# Binder design notes: DUF4404 family protein (unclassified *Streptomyces*)

The target is a DUF4404 family protein from unclassified *Streptomyces*, and the binder is a 69-residue minibinder.

Target: MPTHELRTSLTTLREQAADPSLSPGERAHLADLVTRLEAAAAREDHSAEDHSAEGGLLEGLNQSLARFEINHPRIGATLNSIAHSLTSMGV

Starting binder: MSREERRLARNLRLIEAQIRKNTKQLEKARKIKEERGSLSRDQEEYVELLKRFLRSLYRRRRAVKRRMA

Folding the sequences together gives this model.
């Protein structure tokens, strides 16, 4: 199920955000992103009316992907999996 | 424009943005592999994930465009 997959990916991303090889700015960025995504996941029983808010979240996720690119492949994979889950949920 | 038409247009824009992002990442991976001779195992797994997502995005784009026609 997309919601279960999303929550699994968020748990993974939270763990990755604690990676000591990340700069303080990178860690803060991921922590903020995780918080926003967790809030969105908690509201997944909202109507389709919230699609524009989730669309803005997807754009923010894509900006994070640009920061972590192929040089952070595990983080990149997690971010892409989250983006895929969001698009599969009709965002 | 109707609510449904606005929703489809928004969905199409998001899909196309994701296609562009995944394609750029694949291009970067290709350049790194050419420069360094190989990718790490984690990087190869990421590339395969990007390819799978891209195939899914192309299928969805086609379906959305059909509904908008």
């Amino acid at each position: 199920m997309p919601t279960h997959e999303l929550r699994t990916s968020l748990t993974t991303l939270r763990e990755q955000a604690a990676d000591p090889s990340l700069s303080p700015g990178e860690r803060a960025h991921l922590a903020d992103l995780v918080t926003r995504l967790e809030a969105a996941a908690a509201r997944e029983d909202h109507s389709a009316e919230d699609h524009s808010a989730e669309g803005g979240l997807l754009e923010g996720l894509n900006q994070s992907l640009a920061r972590f690119e192929i040089n952070h492949p595990r983080i990149g994979a997690t971010l892409n999996s989250i983006a895929h889950s969001l698009t599969s949920m009709g965002v | 424009m109707s609510r449904e038409e606005r929703r489809l247009a928004r969905n199409l824009r998001l899909i196309e943005a994701q296609i562009r992002k995944n394609t750029k990442q694949l291009e970067k991976a290709r350049k790194i592999k050419e420069e360094r001779g190989s990718l790490s195992r984690d990087q190869e797994e990421y590339v395969e994930l990007l390819k799978r997502f891209l195939r899914s995005l192309y299928r969805r784009r086609r379906a959305v465009k059909r509904r908008m026609a």

All structures and binding effects described here, however plausible, were computed and not measured.

## Helix 2 along N80, A77 and R74

The first candidate carried L50F. L50 sat on the binder's second helix, where it only grazed the target's N80. The swap put a bulky aromatic ring in place of a mid-sized aliphatic side chain. By the model, this candidate was less likely to bind than the starting design, which stayed the incumbent. F50 had no dependable predicted placement. One possible reading is that the larger ring did not fit easily beside N80.

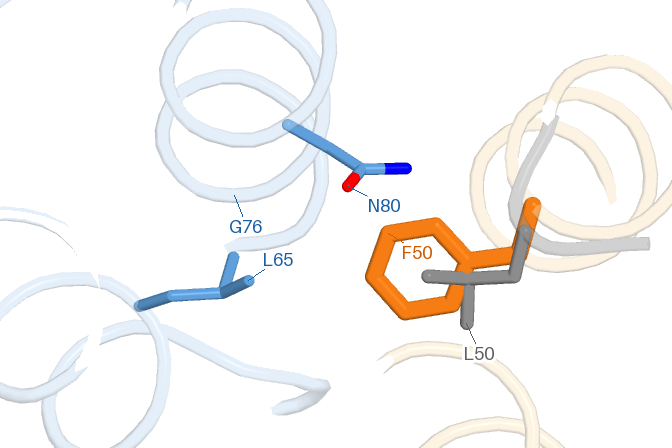
Close-up of L50F with the target's L65, G76 and N80; the old side chain is gray, the new one orange and the target's residues blue. Dashes in these pictures mark polar contacts in a single prediction; the text follows the consensus of the predictions, so the two can differ.

The next candidate combined D42Y + Y46K, both on helix 2. D42 formed a salt bridge with the target's R74 and also touched P73. Y46 lay against E69, I70, G76 and A77 and hydrogen-bonded to N80. The pair was computed to be unfavorable, and the incumbent was kept. Neither new side chain was placed with confidence. Y42 has no charge to pair with R74, and K46 has no aromatic ring, so either loss may have contributed. The two were not tested apart.

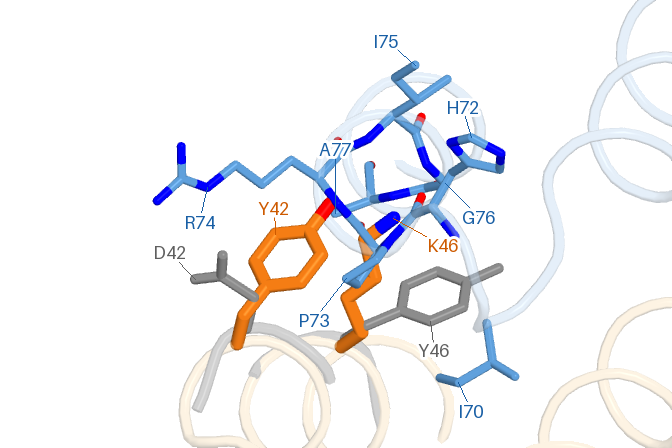
Close-up of Y46K and D42Y, laid onto the earlier design's pose, with the target's I70, H72, P73, R74, I75, G76 and A77.

S38K + Y46F came next. S38, in the loop between the helices, had no lasting contact with the target. At position 46 the swap removed only the tyrosine's hydroxyl, and with it the means of hydrogen bonding to the target's N80. The model saw no clear change, so the incumbent was not replaced. K38 still made no steady contact, while F46 remained against I70, G76 and A77 and now touched N80 as well. The retained aromatic ring probably preserved most of what Y46 contributed.

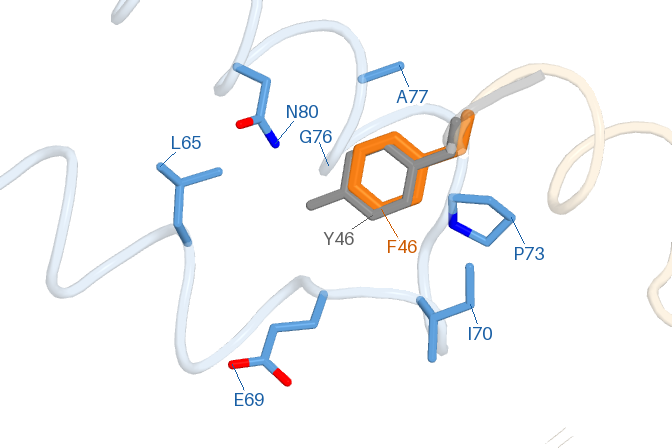
Close-up of Y46F with the target's L65, E69, I70, P73, G76, A77 and N80.

D42Q + R60S changed two helix 2 residues far apart. D42 again started with its salt bridge to the target's R74. R60, near the other end of the interface, lay against T87 and hydrogen-bonded to that residue's backbone. The result was a predicted loss, and the incumbent stayed. Neither replacement had a reliable modelled position. Glutamine is close to aspartate in character but uncharged, so it could not restore the salt bridge. Serine is much shorter than arginine. Which swap did more harm is unknown.

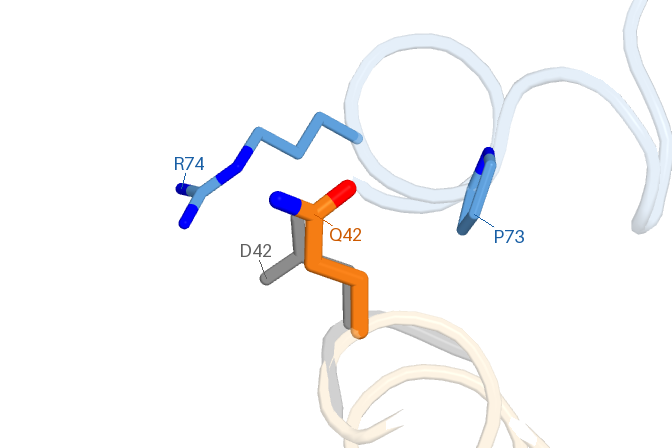
Close-up of D42Q with the target's P73 and R74.

## The center: N62, A77 and N80

K21N + L49Q placed one swap on each helix. K21, on helix 1, rested against the target's N62, and L49, on helix 2, rested against A77. This candidate was more likely to bind, by the model, and it became the incumbent, so both N21 and Q49 were carried forward. N21 hydrogen-bonded to N62. Q49 still touched A77, but also hydrogen-bonded to its backbone and to the side chains of N80 and S81. Nearby, the binder's N22 gained a hydrogen bond to N80 while Y46 lost its own. The polar groups of N21 and Q49 likely suited this polar stretch, though the pair was judged only as a whole.

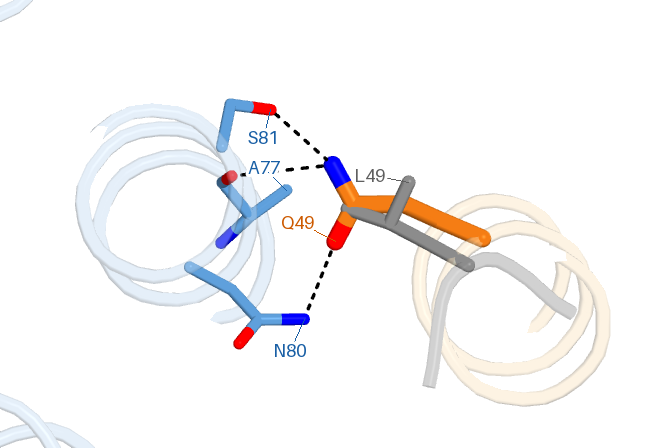
Close-up of L49Q with the target's A77, N80 and S81.

F53N was made alone. F53, on helix 2, packed its ring against the target's N80, S81 and H84. Replacing it with a small polar residue brought a large predicted loss, and the incumbent held. N53 kept only its contact with H84. Farther away, Q49 lost its hydrogen bond to N80 and R60 lost its contacts with T87. Since this was a single swap, the loss can be assigned to it, probably because asparagine has too little nonpolar surface to replace the ring.

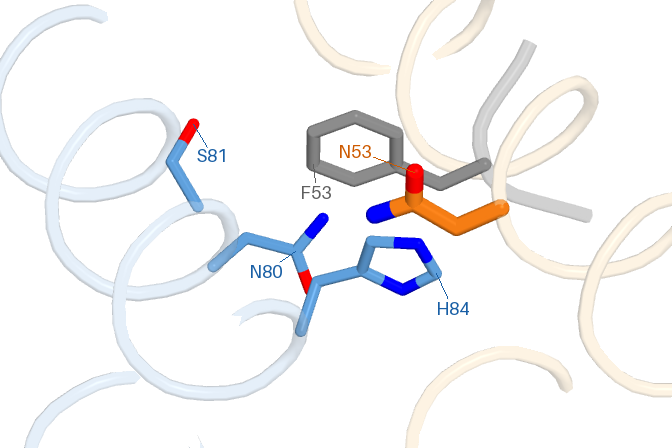
Close-up of F53N with the target's N80, S81 and H84.

In Q18Y + N21I, both swaps were on helix 1, and both original side chains hydrogen-bonded to the target's N62. The candidate was computed to be unfavorable and was not adopted. Y18 turned to N80, bonding to its side chain and backbone, and also touched A83. I21 still lay against N62 but, being nonpolar, could not hydrogen-bond to it. Losing both polar contacts with N62 may have outweighed the new ones at N80.

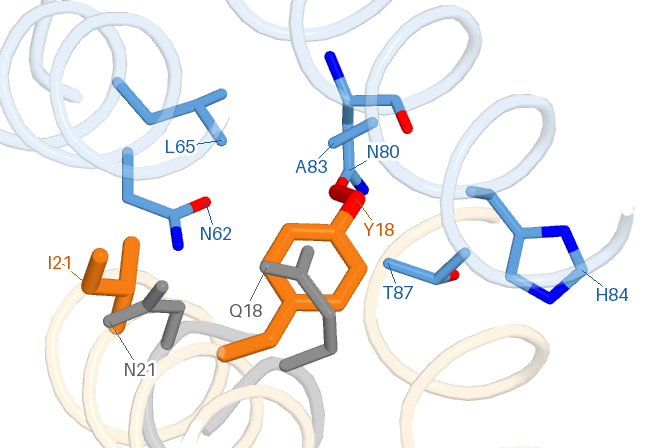
Close-up of Q18Y and N21I with the target's N62, L65, N80, A83, H84 and T87.

The following candidate paired L14Y with Q49M. L14, on helix 1, packed against the target's L58, while Q49 held its hydrogen bonds to A77's backbone, N80 and S81. The model predicted a loss, and the incumbent remained in place. Y14 kept its contact with L58 and reached G55, bonding to that residue's backbone. M49 touched A77 and N80 but made no hydrogen bonds. Methionine's nonpolar side chain is a plausible weak point here, though L14Y may have contributed too.

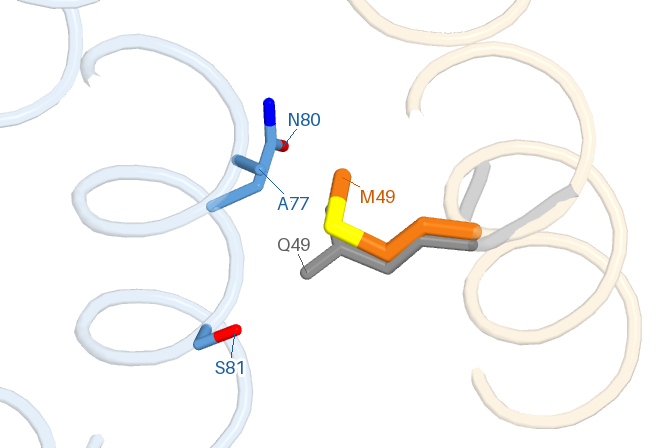
Close-up of Q49M with the target's A77, N80 and S81.

Q49W tested the same position by itself, replacing the hydrogen-bonding glutamine with a large aromatic side chain. It was far less likely to bind, by the model, and Q49 was retained. The tryptophan could not be placed with confidence. Its bulk was probably a poor match for the space that glutamine occupied beside A77, N80 and S81.

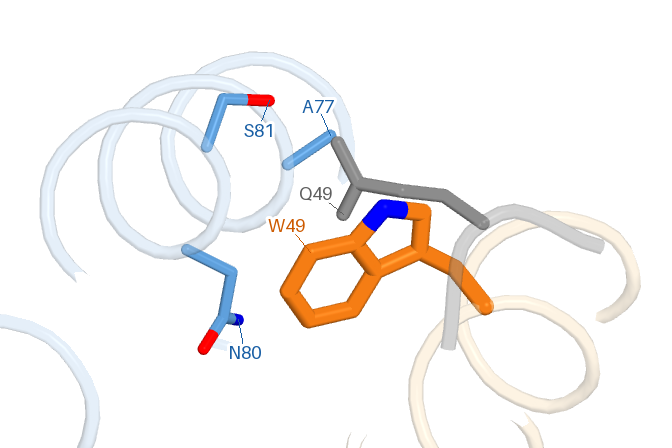
Close-up of Q49W with the target's A77, N80 and S81.

## The L58 end, H84 and the E69 side

L14P + L57K touched both helices. L14 packed against the target's L58, and L57, on helix 2, packed against H84. Together the swaps gave a predicted loss, leaving the incumbent unchanged. P14 still met L58, and K57 added a hydrogen bond to H84, so the local contacts do not explain the result. Contacts were lost elsewhere, including the bond from N22 to N80 and the one from Q43 to I70's backbone. Proline commonly disrupts helices, which may be why distant contacts shifted.

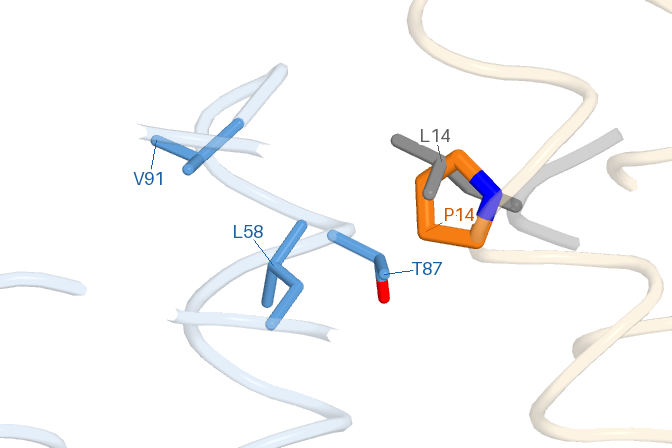
Close-up of L14P with the target's L58, T87 and V91.

I15N + K28L followed, both on helix 1. I15 made only slight contact with the target's T87, whereas K28 formed a salt bridge with E69. The predicted effect was essentially neutral, and the incumbent was kept. N15 had no steady contact. L28 gave up the salt bridge but rested against both E69 and I70. Nonpolar contact with I70 may have offset the lost charge pairing, although the paired test cannot confirm it.

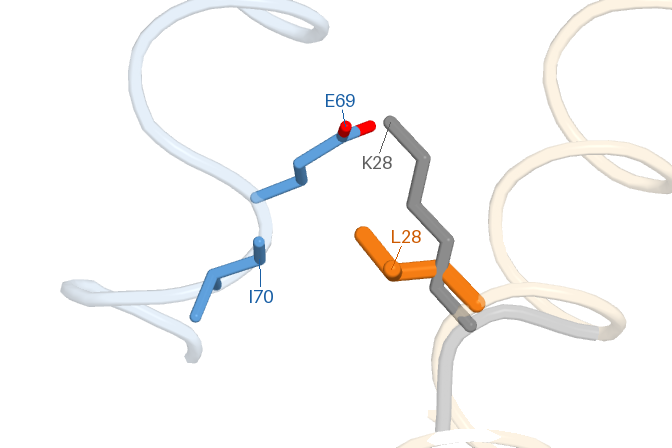
Close-up of K28L with the target's E69 and I70.

With L14V + I15S, two neighboring helix 1 side chains became smaller. L14 packed against the target's L58, and I15 lightly touched T87. This candidate was less likely to bind, by the model, so neither swap was kept. V14 still met L58 and S15 still grazed T87. Q18 gained hydrogen bonds to T87 and to A83's backbone, while N21 lost its bond to N62. The contact changes point both ways and do not settle the cause, though the reduced nonpolar bulk may have mattered.

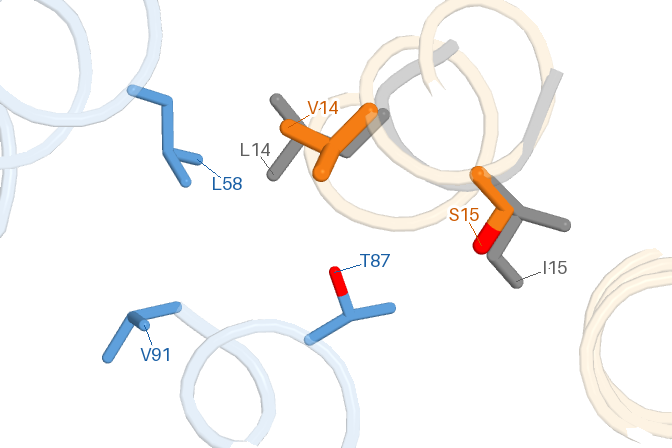
Close-up of L14V and I15S with the target's L58, T87 and V91.

I32R + S56N replaced one residue near each end of the interface. I32, late in helix 1, lay against the target's I70. S56, on helix 2, barely reached H84. The pair was computed to be favorable and became the incumbent, carrying R32 and N56 forward. R32 kept its contact with I70 and added a hydrogen bond to N71. N56 packed against H84 and hydrogen-bonded to it. Longer polar side chains probably reached partners that the old ones could not, but their separate shares are unknown.

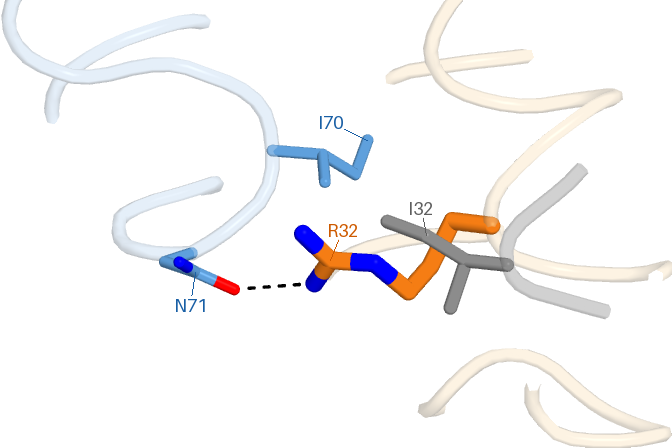
Close-up of I32R with the target's I70 and N71.

Next came K28R + L57A. In the new incumbent, K28 made slight contact with the target's A66 and E69, and L57 did the same with H84 and T87. The model gave a large predicted loss, and the incumbent stood. R28 packed against A66 and formed a salt bridge with E69, so its own contacts do not account for the outcome. A57 touched nothing steadily, and R60 lost its contacts with T87. Alanine's small size is one possible cause, but the swaps were not separated.

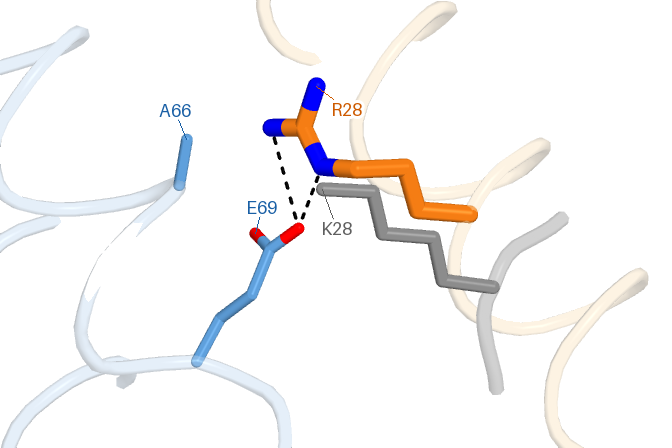
Close-up of K28R with the target's A66 and E69.

## The F53 contact and the N62–E69 stretch

R3I + F53L joined a residue with no steady target contact, R3 on helix 1, to F53, which packed against the target's N80, S81 and H84. The combination was a predicted loss and was set aside. I3 remained clear of the target. L53 kept its contacts with N80 and H84 but lost the one with S81. Leucine is nonpolar but lacks phenylalanine's flat aromatic ring, which may explain the weaker prediction.

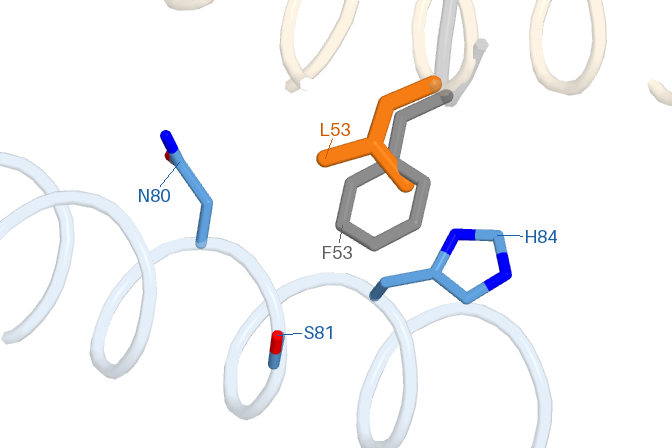
Close-up of F53L with the target's N80, S81 and H84.

Y46W + F53M altered two aromatic positions on helix 2. Y46 rested against the target's G76 and A77, and F53 against N80, S81 and H84. The candidate was computed to be strongly unfavorable, and both original residues stayed. Neither W46 nor M53 had a trustworthy modelled position. Tryptophan is larger than tyrosine, and methionine has no ring, so either could have cost the fit.

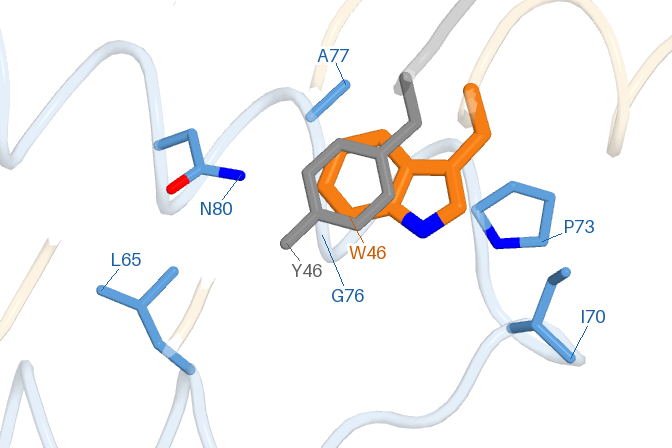
Close-up of Y46W with the target's L65, I70, P73, G76, A77 and N80.

Q25R was a single swap on helix 1. Q25 only brushed the target's L65, A66 and E69. The change brought a predicted gain, making this candidate the incumbent with R25 in place. R25 hydrogen-bonded to N62, through both its side chain and its backbone, and packed against N62, L65 and E69. Y46 gained a hydrogen bond to E69, while L14 lost its contact with L58. Arginine's greater length probably let it reach N62, and its positive charge suits a place beside acidic E69.

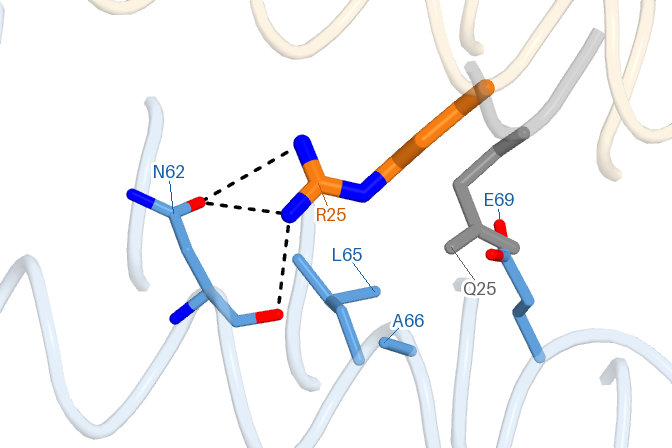
Close-up of Q25R with the target's N62, L65, A66 and E69.

## The best design

The best design overall was this last incumbent, which combined K21N, L49Q, I32R, S56N and Q25R. By the model, it was far more likely to bind than the starting design.

Best binder: MSREERRLARNLRLIEAQIRNNTKRLEKARKRKEERGSLSRDQEEYVEQLKRFLRNLYRRRRAVKRRMA

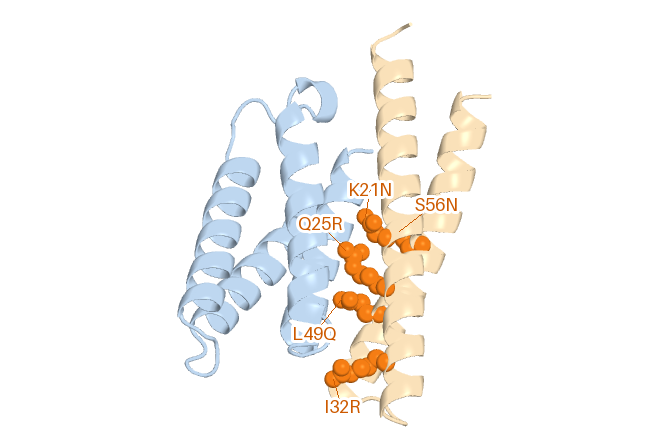
The whole final complex, with the target pale blue, the binder pale orange and the side chains that differ from the start shown as orange spheres.

## What this target wants from a binder

The predictions favor an aromatic, nonpolar residue at binder position 53, facing the target's N80, S81 and H84. Phenylalanine outranked asparagine in a direct test, and the leucine and methionine swaps also fell short, though each had a partner. Position 46 also seems to want a ring of moderate size beside G76 and A77: phenylalanine was roughly neutral, while candidates with lysine or tryptophan did worse.

Position 49 favors glutamine, which can hydrogen-bond around A77, N80 and S81. Tryptophan there was strongly disfavored on its own, so bulk is best avoided. At position 25, arginine is the best-supported single improvement, reaching N62 beside E69.

An acidic residue at position 42 is favored opposite R74, since both candidates that removed the charge lost ground. Leucine at position 14 looks worth keeping, as every candidate that replaced it was predicted to be worse. Those swaps all came in pairs, so this advice is less certain. Polar side chains at 21, 32 and 56 came with gains, but only as parts of pairs. Position 28 is less clear: a candidate with leucine was neutral, and one with arginine did much worse alongside L57A.

Overall, the predictions favor aromatic packing near A77 and H84, surrounded by polar side chains that can reach N62, N80 and H84, with an acidic residue facing R74.